Fitting a nanobody to a copper A binding domain

An arginine sits on a strand of our target, just ahead of a loop with back-to-back prolines. Its side chain offers a binder both a positively charged tip and a long stem to lean against. The target is a cytochrome oxidase subunit II copper A binding domain-containing protein from Acidobacteriota, possibly just one domain of it, and the binder is a nanobody.

Target sequence: MLQRLAATCWAGLAVQPAPEPAGRRSFTITARKYAFEPEVIDVRRNDVVRLTITSADIAHSFTVDAYRIQKRIPPGGSVTFEFRADEVGRFPFYCSMRADEGCQEMQGELIVR

Starting nanobody: EVQLVESGGGLVQPGRSLTLSCAASGFTVSDYYMGWYRQAPGKQRELVAAIEGGSIYYADSVKGRFTISRDNAKNSIYLQMNSLRPEDTALYYCAAEPIDISDGSDYWGQGTQVTVSS

Co-folded model of the target and the binder:
């Protein structure tokens, strides 16, 4: 983190730029047989991300292995949770219900830049 | 020991009603995503109705005719099937999947035959 105490220099001389505060971003993902919409979530490193996952039909799940996210969405229901996007990369998210093979083919991508 | 036992199938005329029952043992039905599936000869198995907590799903082909319900005291689920059609003819299965997706296996009953024929 760049130093904020150099703000004693803020009398207009040699100030360092303040680091931008971590962003807060919110997304709603709709799960329906057999896709997530949207299929891509793009955020910045250290954003606090609030996701709401809504099912339009059957039960679904939402799993992101890299972030240890495993959420179940009941039929016609929703789940909301937050996480901090502290690892940069491209991470698949997917549905992992065993009784419905079409769910297991549902994929999307979390992109953290 | 987990068991799912279906009953209530039979041969009926079009337009008639049947009630299917699924009695569960070895687990509590309210902890599971419970569903009725059906498979007609030569067809893929399809989800007909499901219940999880207070949330219910129906396939489009049965909406308004079929009703799923759960009786926690009897540890059972039911499928009330009204206005039956020949295309509802199938082997009907009860199935359970844990709500905690990190746990357990899914479980299936043996099935009960429903035949709708004039």
């Amino acid at each position: 983190m760049l130093q904020r105490l150099a703000a004693t220099c803020w009398a207009g001389l040699a100030v360092q730029p303040a680091p931008e505060p971590a962003g807060r971003r919110s997304f709603t993902i709709t799960a329906r047989k057999y896709a997530f919409e949207p299929e891509v979530i793009d955020v910045r490193r250290n954003d606090v991300v609030r996701l709401t996952i809504t099912s339009a039909d059957i039960a679904h799940s939402f799993t992101v292995d890299a972030y240890r996210i495993q959420k179940r969405i009941p039929p016609g229901g929703s789940v909301t949770f937050e996480f901090r996007a502290d690892e940069v990369g491209r991470f698949p998210f997917y549905c992992s219900m065993r009784a419905d093979e079409g769910c297991q083919e549902m994929q999307g991508e979390l992109i953290v830049r | 020991e987990v068991q799912l036992v279906e009953s209530g199938g039979g041969l009926v005329q079009p337009g008639r009603s049947l009630t299917l029952s699924c009695a569960a043992s070895g687990f509590t039905v309210s902890d599971y995503y419970m569903g009725w599936y059906r498979q007609a000869p030569g067809k893929q198995r399809e989800l007909v109705a499901a219940i999880e907590g207070g949330s219910i799903y129906y396939a489009d082909s049965v909406k308004g005719r079929f009703t799923i319900s759960r009786d926690n005291a009897k540890n059972s689920i039911y499928l009330q099937m009204n206005s039956l059609r020949p295309e509802d003819t199938a082997l009907y299965y009860c199935a359970a999947e844990p709500i905690d997706i990190s746990d357990g296996s899914d479980y299936w009953g043996q099935g009960t035959q429903v035949t709708v024929s004039s």

All structures here are computed, and the binding effects estimated from them have not been tested in the lab. Residues are numbered sequentially along each chain, not by an antibody scheme. Each round mutates the best design so far in its binding loops, CDR1, CDR2 and CDR3. At the outset, the model cannot place the nanobody on the target with confidence.

1. What does aspartate in place of Glu52 do in the nanobody's CDR2? It is predicted to diminish binding. The mutation keeps the negative charge on a shorter side chain, but neither version has a reliable position on the target, so contacts cannot explain the difference.

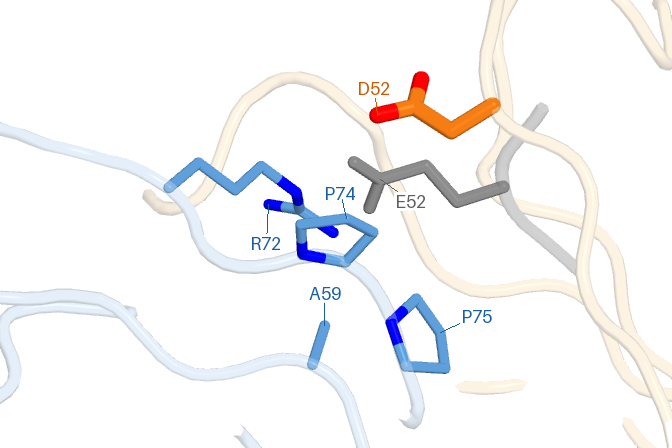
Aspartate in place of Glu52, with the old side chain in gray, the new one in orange, and target residues Ala59, Arg72, Pro74 and Pro75 in blue. Dashes in these pictures mark polar contacts in a single prediction; the text goes by what most predictions agree on, which may be fewer bonds.

2. How does tyrosine in place of Glu97 fare in CDR3? The variant is less likely to bind, by the model. Trading an acid for an aromatic ring leaves the placement uncertain, with no dependable contacts to compare.

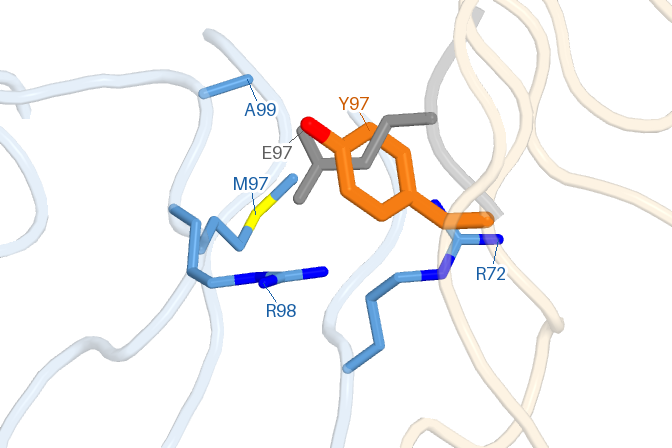
Tyrosine in place of Glu97, beside the target's Arg72, Met97, Arg98 and Ala99.

3. What about phenylalanine in place of Ile56, in CDR2? This mutation is also predicted to diminish binding. A branched hydrophobic side chain becomes a flat, larger one, and again there is no trustworthy complex to tell us why that matters. The starting nanobody remains the best design so far.

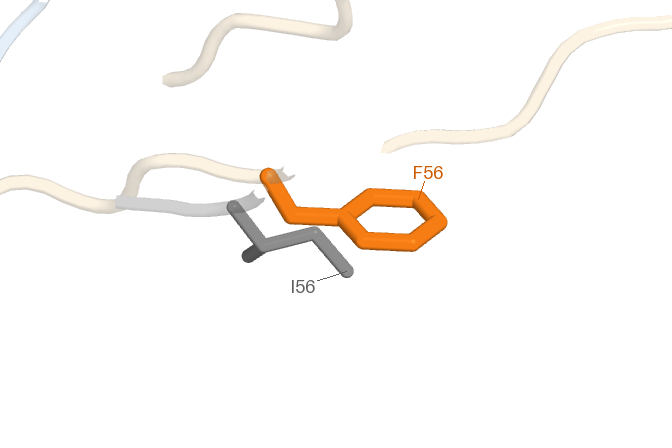
Phenylalanine in place of Ile56, with no target residue near enough to draw.

4. What happens with valine in place of Asp106, in CDR3? The nanobody becomes far more likely to bind, by the model. It now takes up a definite position, with Val106 resting against the target's Arg98 and Ala99. An acid might seem the natural partner for arginine, but this spot appears to suit a small nonpolar group, perhaps because aspartate is costly to pull out of water. Val106 is carried forward.

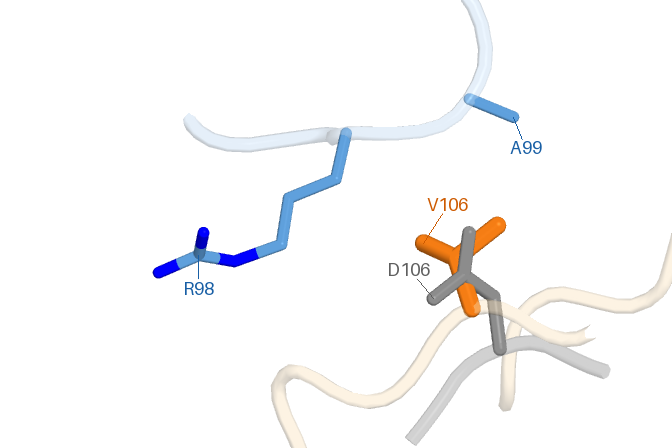
Valine in place of Asp106, with the target's Arg98 and Ala99.

5. How does CDR1 respond to isoleucine in place of Tyr33? The mutation is predicted to diminish binding sharply. The tyrosine lies against the target's Ala59 and Met97, and without it the model loses confidence in the whole arrangement. Isoleucine probably cannot cover that nonpolar surface as a broad ring does, and Tyr33 stays.

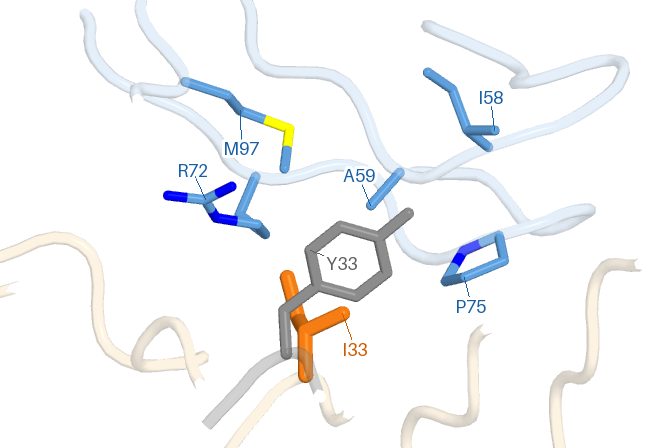
Isoleucine in place of Tyr33, among the target's Ile58, Ala59, Arg72, Pro75 and Met97.

6. What comes of tyrosine in place of Ser55, in CDR2? It is predicted to boost binding. Serine touches the target's Pro74 and Pro75 and hydrogen-bonds to the Pro75 backbone. Tyrosine instead spans the target's Asp57, Pro75 and Gly76 and bonds to the Asp57 backbone, so its reach and flat face likely suit these loops. Among other shifts, the nanobody's Tyr37 meets the target's Asp100, and its Tyr57 meets the target's Lys33. Tyr55 joins the best design so far.

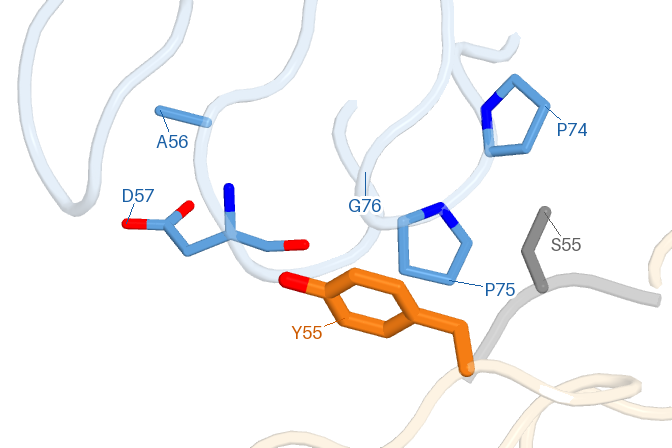
Tyrosine in place of Ser55, with the target's Ala56, Asp57, Pro74, Pro75 and Gly76.

7. What does isoleucine in place of Val29 do in CDR1? By the model, the variant is about as likely to bind as before. Neither side chain makes lasting contact with the target, although the nanobody's Glu97 shifts its packing from the target's Ala99 to Met97. The mutation is not kept.

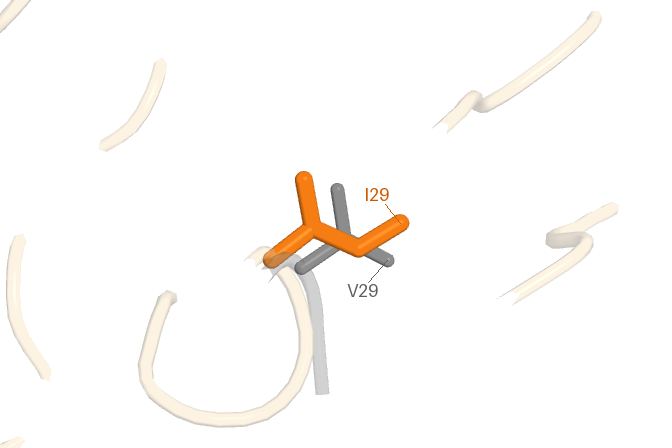
Isoleucine in place of Val29, with no target residue within drawing range.

8. What if isoleucine in place of Val29 comes with serine in place of Gly54 and lysine in place of Pro98, one mutation in each CDR? Together they are predicted to boost binding. The old proline only grazes the target's Arg72, none of the new residues holds a steady target contact, and the nanobody's Glu97 shifts just as in round 7. The contacts therefore leave the gain unexplained, and no single mutation can claim it. All three are carried forward.

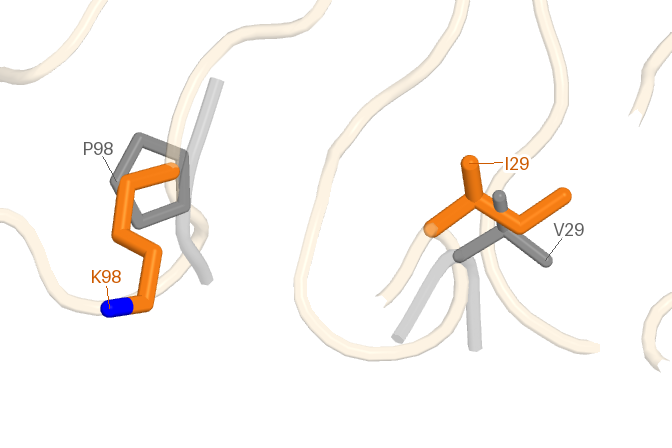
Lysine in place of Pro98 and isoleucine in place of Val29, with no target residue close enough to show.

9. How does CDR3 take lysine in place of Glu97, serine in place of Ile99 and tyrosine in place of Ser105? The result is far less likely to bind, by the model, and is set aside. Beforehand, Glu97 nestles against the target's Met97 and Arg98 and hydrogen-bonds to the backbone of Arg98 and Ala99. Ile99 leans on the target's Arg72, while Ser105 has no regular partner. Afterward, no reliable complex forms in the model. Lysine cannot accept hydrogen bonds as glutamate does, a plausible cause that this combination cannot isolate.

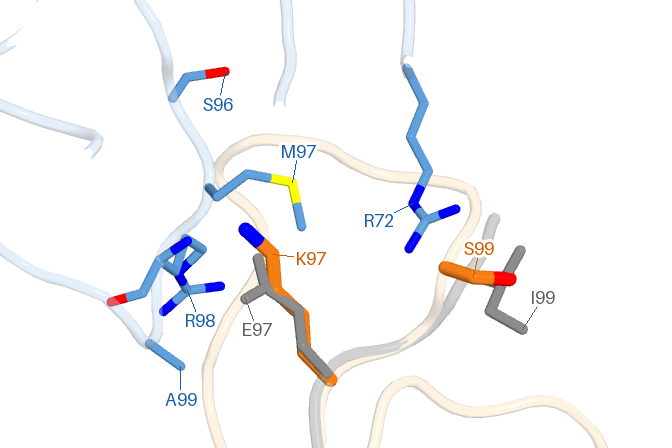
Lysine in place of Glu97 and serine in place of Ile99, overlaid on the earlier design's pose, with the target's Arg72 and Ser96 through Ala99.

10. What follows from glycine in place of Ser54 and serine in place of Tyr55 in CDR2, plus leucine in place of Ile99 in CDR3? The set is predicted to diminish binding greatly. Position 54 still has no steady partner, and leucine touches the target's Arg72 as isoleucine does. Ser55 keeps the target's Pro75 but gives up Asp57 and Gly76, and the packing gained in round 6 on the target's Lys33 and Asp100 disappears. Losing the tyrosine probably contributes, though the other mutations may too.

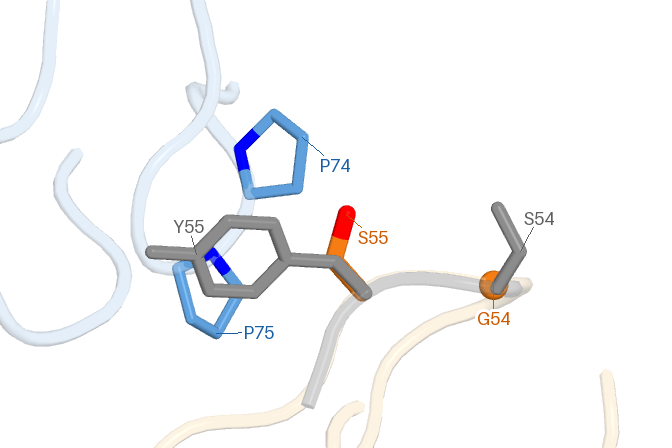
Serine in place of Tyr55 and glycine in place of Ser54, with the old binder overlaid on the new pose beside the target's Pro74 and Pro75.

11. What is the effect of glutamate in place of Gly104, in CDR3? The model makes this variant far less likely to bind. Glycine hydrogen-bonds through its own backbone to the target's Arg98, and glutamate replaces that bond with packing and a salt bridge to the same arginine. That looks attractive on paper, but the backbone bond, or the loop shape that glycine allows, may be worth more.

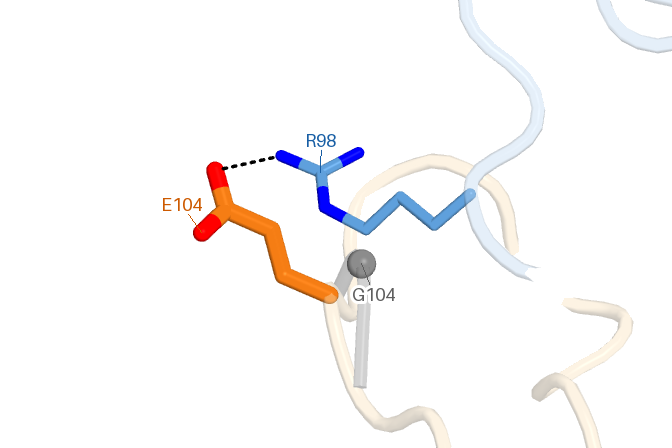
Glutamate in place of Gly104, next to the target's Arg98.

12. What happens when serine in place of Tyr55 in CDR2 joins alanine in place of Ile99 and phenylalanine in place of Val106 in CDR3? They are predicted to diminish binding severely. The original residues contact, respectively, the target's Asp57 and proline loop, its Arg72, and its Arg98 and Ala99. With two side chains shrunk and the third enlarged, the model can no longer settle on a placement. Lost packing, crowding or both could be responsible.

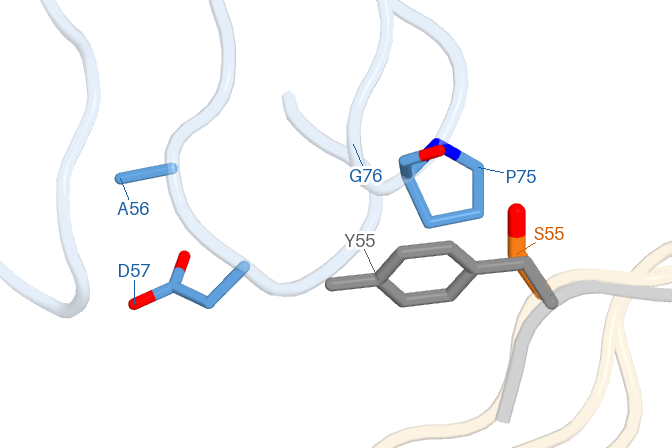
Serine in place of Tyr55, overlaid on the earlier design's pose, with the target's Ala56, Asp57, Pro75 and Gly76.

13. How does glutamate in place of Ile99 fare as a lone CDR3 mutation? It leaves the nanobody less likely to bind, by the model. Like isoleucine, glutamate lies against the target's Arg72, and its backbone adds a hydrogen bond to that residue. No salt bridge appears, however, so the new charge may lose contact with water for little return.

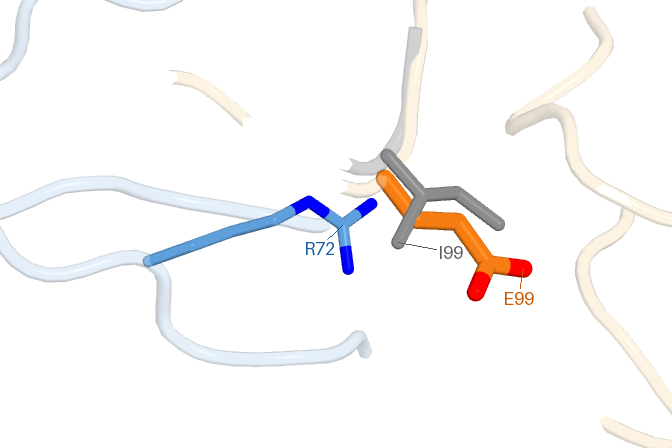
Glutamate in place of Ile99, beside the target's Arg72.

14. And what of tryptophan in place of Ile99? This one is predicted to diminish binding steeply. The large ring keeps isoleucine's contact with the target's Arg72 and extends to Met97 as well. Touching more is evidently not enough, and together with round 13 this suggests a position suited to a compact nonpolar side chain. The round 8 nanobody is still the best design so far.

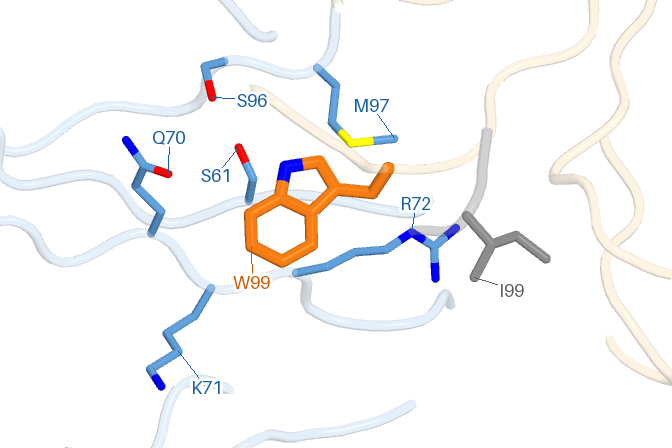
Tryptophan in place of Ile99, among the target's Ser61, Gln70, Lys71, Arg72, Ser96 and Met97.

15. What does threonine in place of Tyr55 do in CDR2? By the model, the variant is less likely to bind. Threonine still touches the target's Pro75, but the contacts with Asp57 and Gly76 are gone, including the hydrogen bond to the Asp57 backbone. Serine, threonine and tyrosine all carry a hydroxyl, so the advantage seems to lie in the ring, which adds surface and holds that hydroxyl farther out.

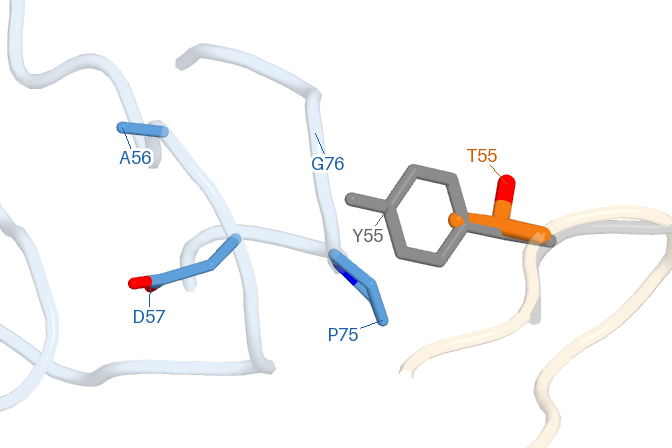
Threonine in place of Tyr55, with the target's Ala56, Asp57, Pro75 and Gly76.

16. How does methionine in place of Glu52 play out in CDR2? It is predicted to diminish binding by a wide margin. Glutamate forms a salt bridge with the target's Arg72 and rests on Pro75. Methionine touches both, plus the target's Pro74, but has no charge to pair. The nanobody's Tyr33 and Tyr55 also lose their hydrogen bonds to the target backbone, which suggests that the salt bridge helps align the surrounding interface.

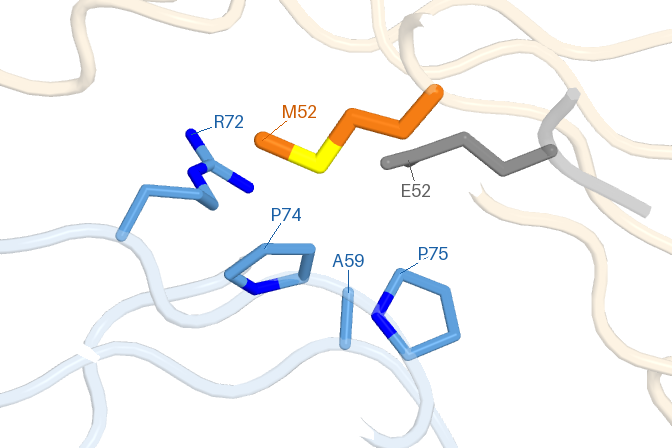
Methionine in place of Glu52, near the target's Ala59, Arg72, Pro74 and Pro75.

17. What about histidine in place of Ile101, in CDR3? The nanobody comes out less likely to bind, by the model. Isoleucine lies across the target's Gln70 and Arg72, whereas histidine keeps only Arg72. A branched hydrophobic group may fit along the stems of these strand residues better than a polar ring.

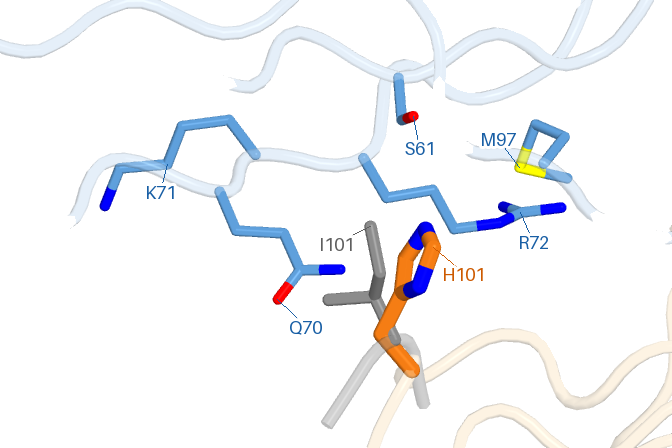
Histidine in place of Ile101, with the target's Ser61, Gln70, Lys71, Arg72 and Met97.

18. What does leucine in place of Glu52 bring to CDR2? The mutation is predicted to diminish binding heavily. Leucine retains the contact with the target's Pro75 but loses the salt bridge to Arg72, and the nanobody's Ile101 comes away from the target's Gln70 and Arg72. The nanobody's Glu97 picks up a salt bridge to that arginine, apparently without making up the loss. As with methionine, the missing charge at position 52 is a likely cause.

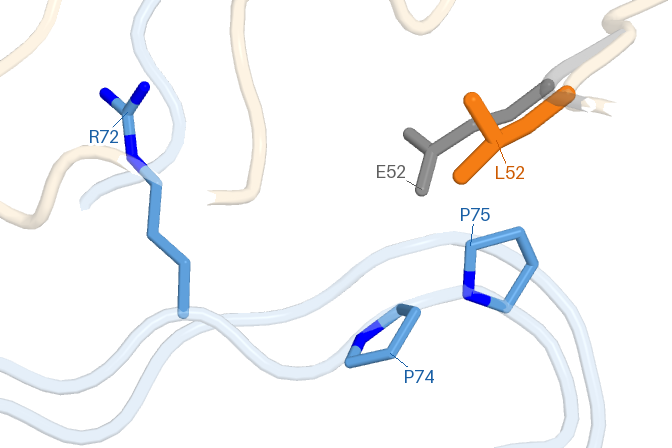
Leucine in place of Glu52, beside the target's Arg72, Pro74 and Pro75.

19. How does aspartate in place of Gly104 fare in CDR3? This variant is less likely to bind, by the model, though the drop is smaller than with glutamate. Aspartate also exchanges glycine's backbone hydrogen bond for packing and a salt bridge with the target's Arg98. Both acids make the expected charge pair and both fall short, supporting the idea that the backbone matters more here.

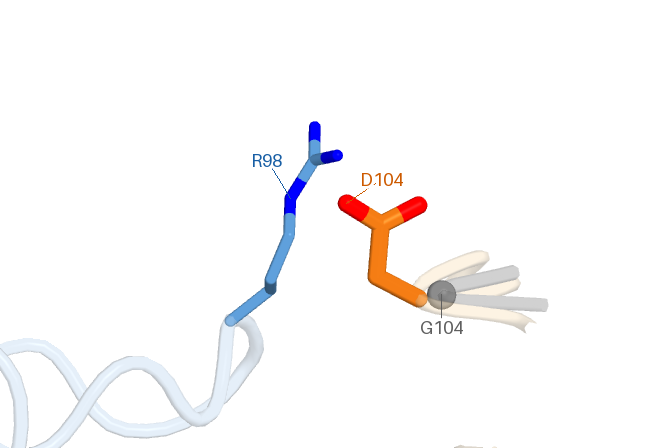
Aspartate in place of Gly104, next to the target's Arg98.

The best design overall is the one from round 8, which the model finds far more likely to bind than the starting nanobody. It carries isoleucine in place of Val29, serine in place of Gly54, tyrosine in place of Ser55, lysine in place of Pro98 and valine in place of Asp106.

Final nanobody: EVQLVESGGGLVQPGRSLTLSCAASGFTISDYYMGWYRQAPGKQRELVAAIEGSYIYYADSVKGRFTISRDNAKNSIYLQMNSLRPEDTALYYCAAEKIDISDGSVYWGQGTQVTVSS

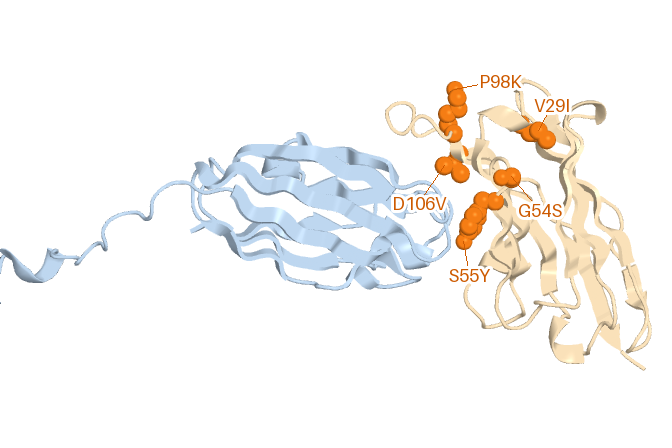
The whole final complex, with the target in pale blue, the nanobody in pale orange, and the side chains that differ from the start as orange spheres.

So what does this target want from a binder? The final interface is modeled with confidence, and much of it gathers around the target's Arg72, the arginine on the strand. The predictions favor meeting both sides of its chemistry. The nanobody's Glu52 pairs with the charge, while compact hydrophobic side chains, Ile99 and Ile101, lie against it.

On the target loop from Met97 to Asp100, the predictions favor nonpolar packing and hydrogen bonds involving the backbone. The nanobody's Glu97 bonds to that loop's main chain, its Gly104 offers a backbone bond to the target's Arg98, and its small Val106 covers the target's Arg98 and Ala99. Tyr37 and Trp108 of the nanobody framework add packing there, though neither is tested by mutation.

On the remaining loops, they favor tyrosines at nanobody positions 33 and 55, each combining a broad ring with a hydrogen bond to the target backbone. The nanobody's Tyr57 and Leu47, also untested, meet the target's Ile58, and Tyr57 bonds to the target's Lys33.

The predictions argue against smaller replacements for the nanobody's Tyr33 and Tyr55, nonpolar residues at 52, tryptophan at 99, histidine at 101, and acids at 99, 104 or 106. All three of those last positions touch a target arginine, yet the model prefers isoleucine, glycine and valine there, so a nearby positive charge is not reason enough to add a negative one.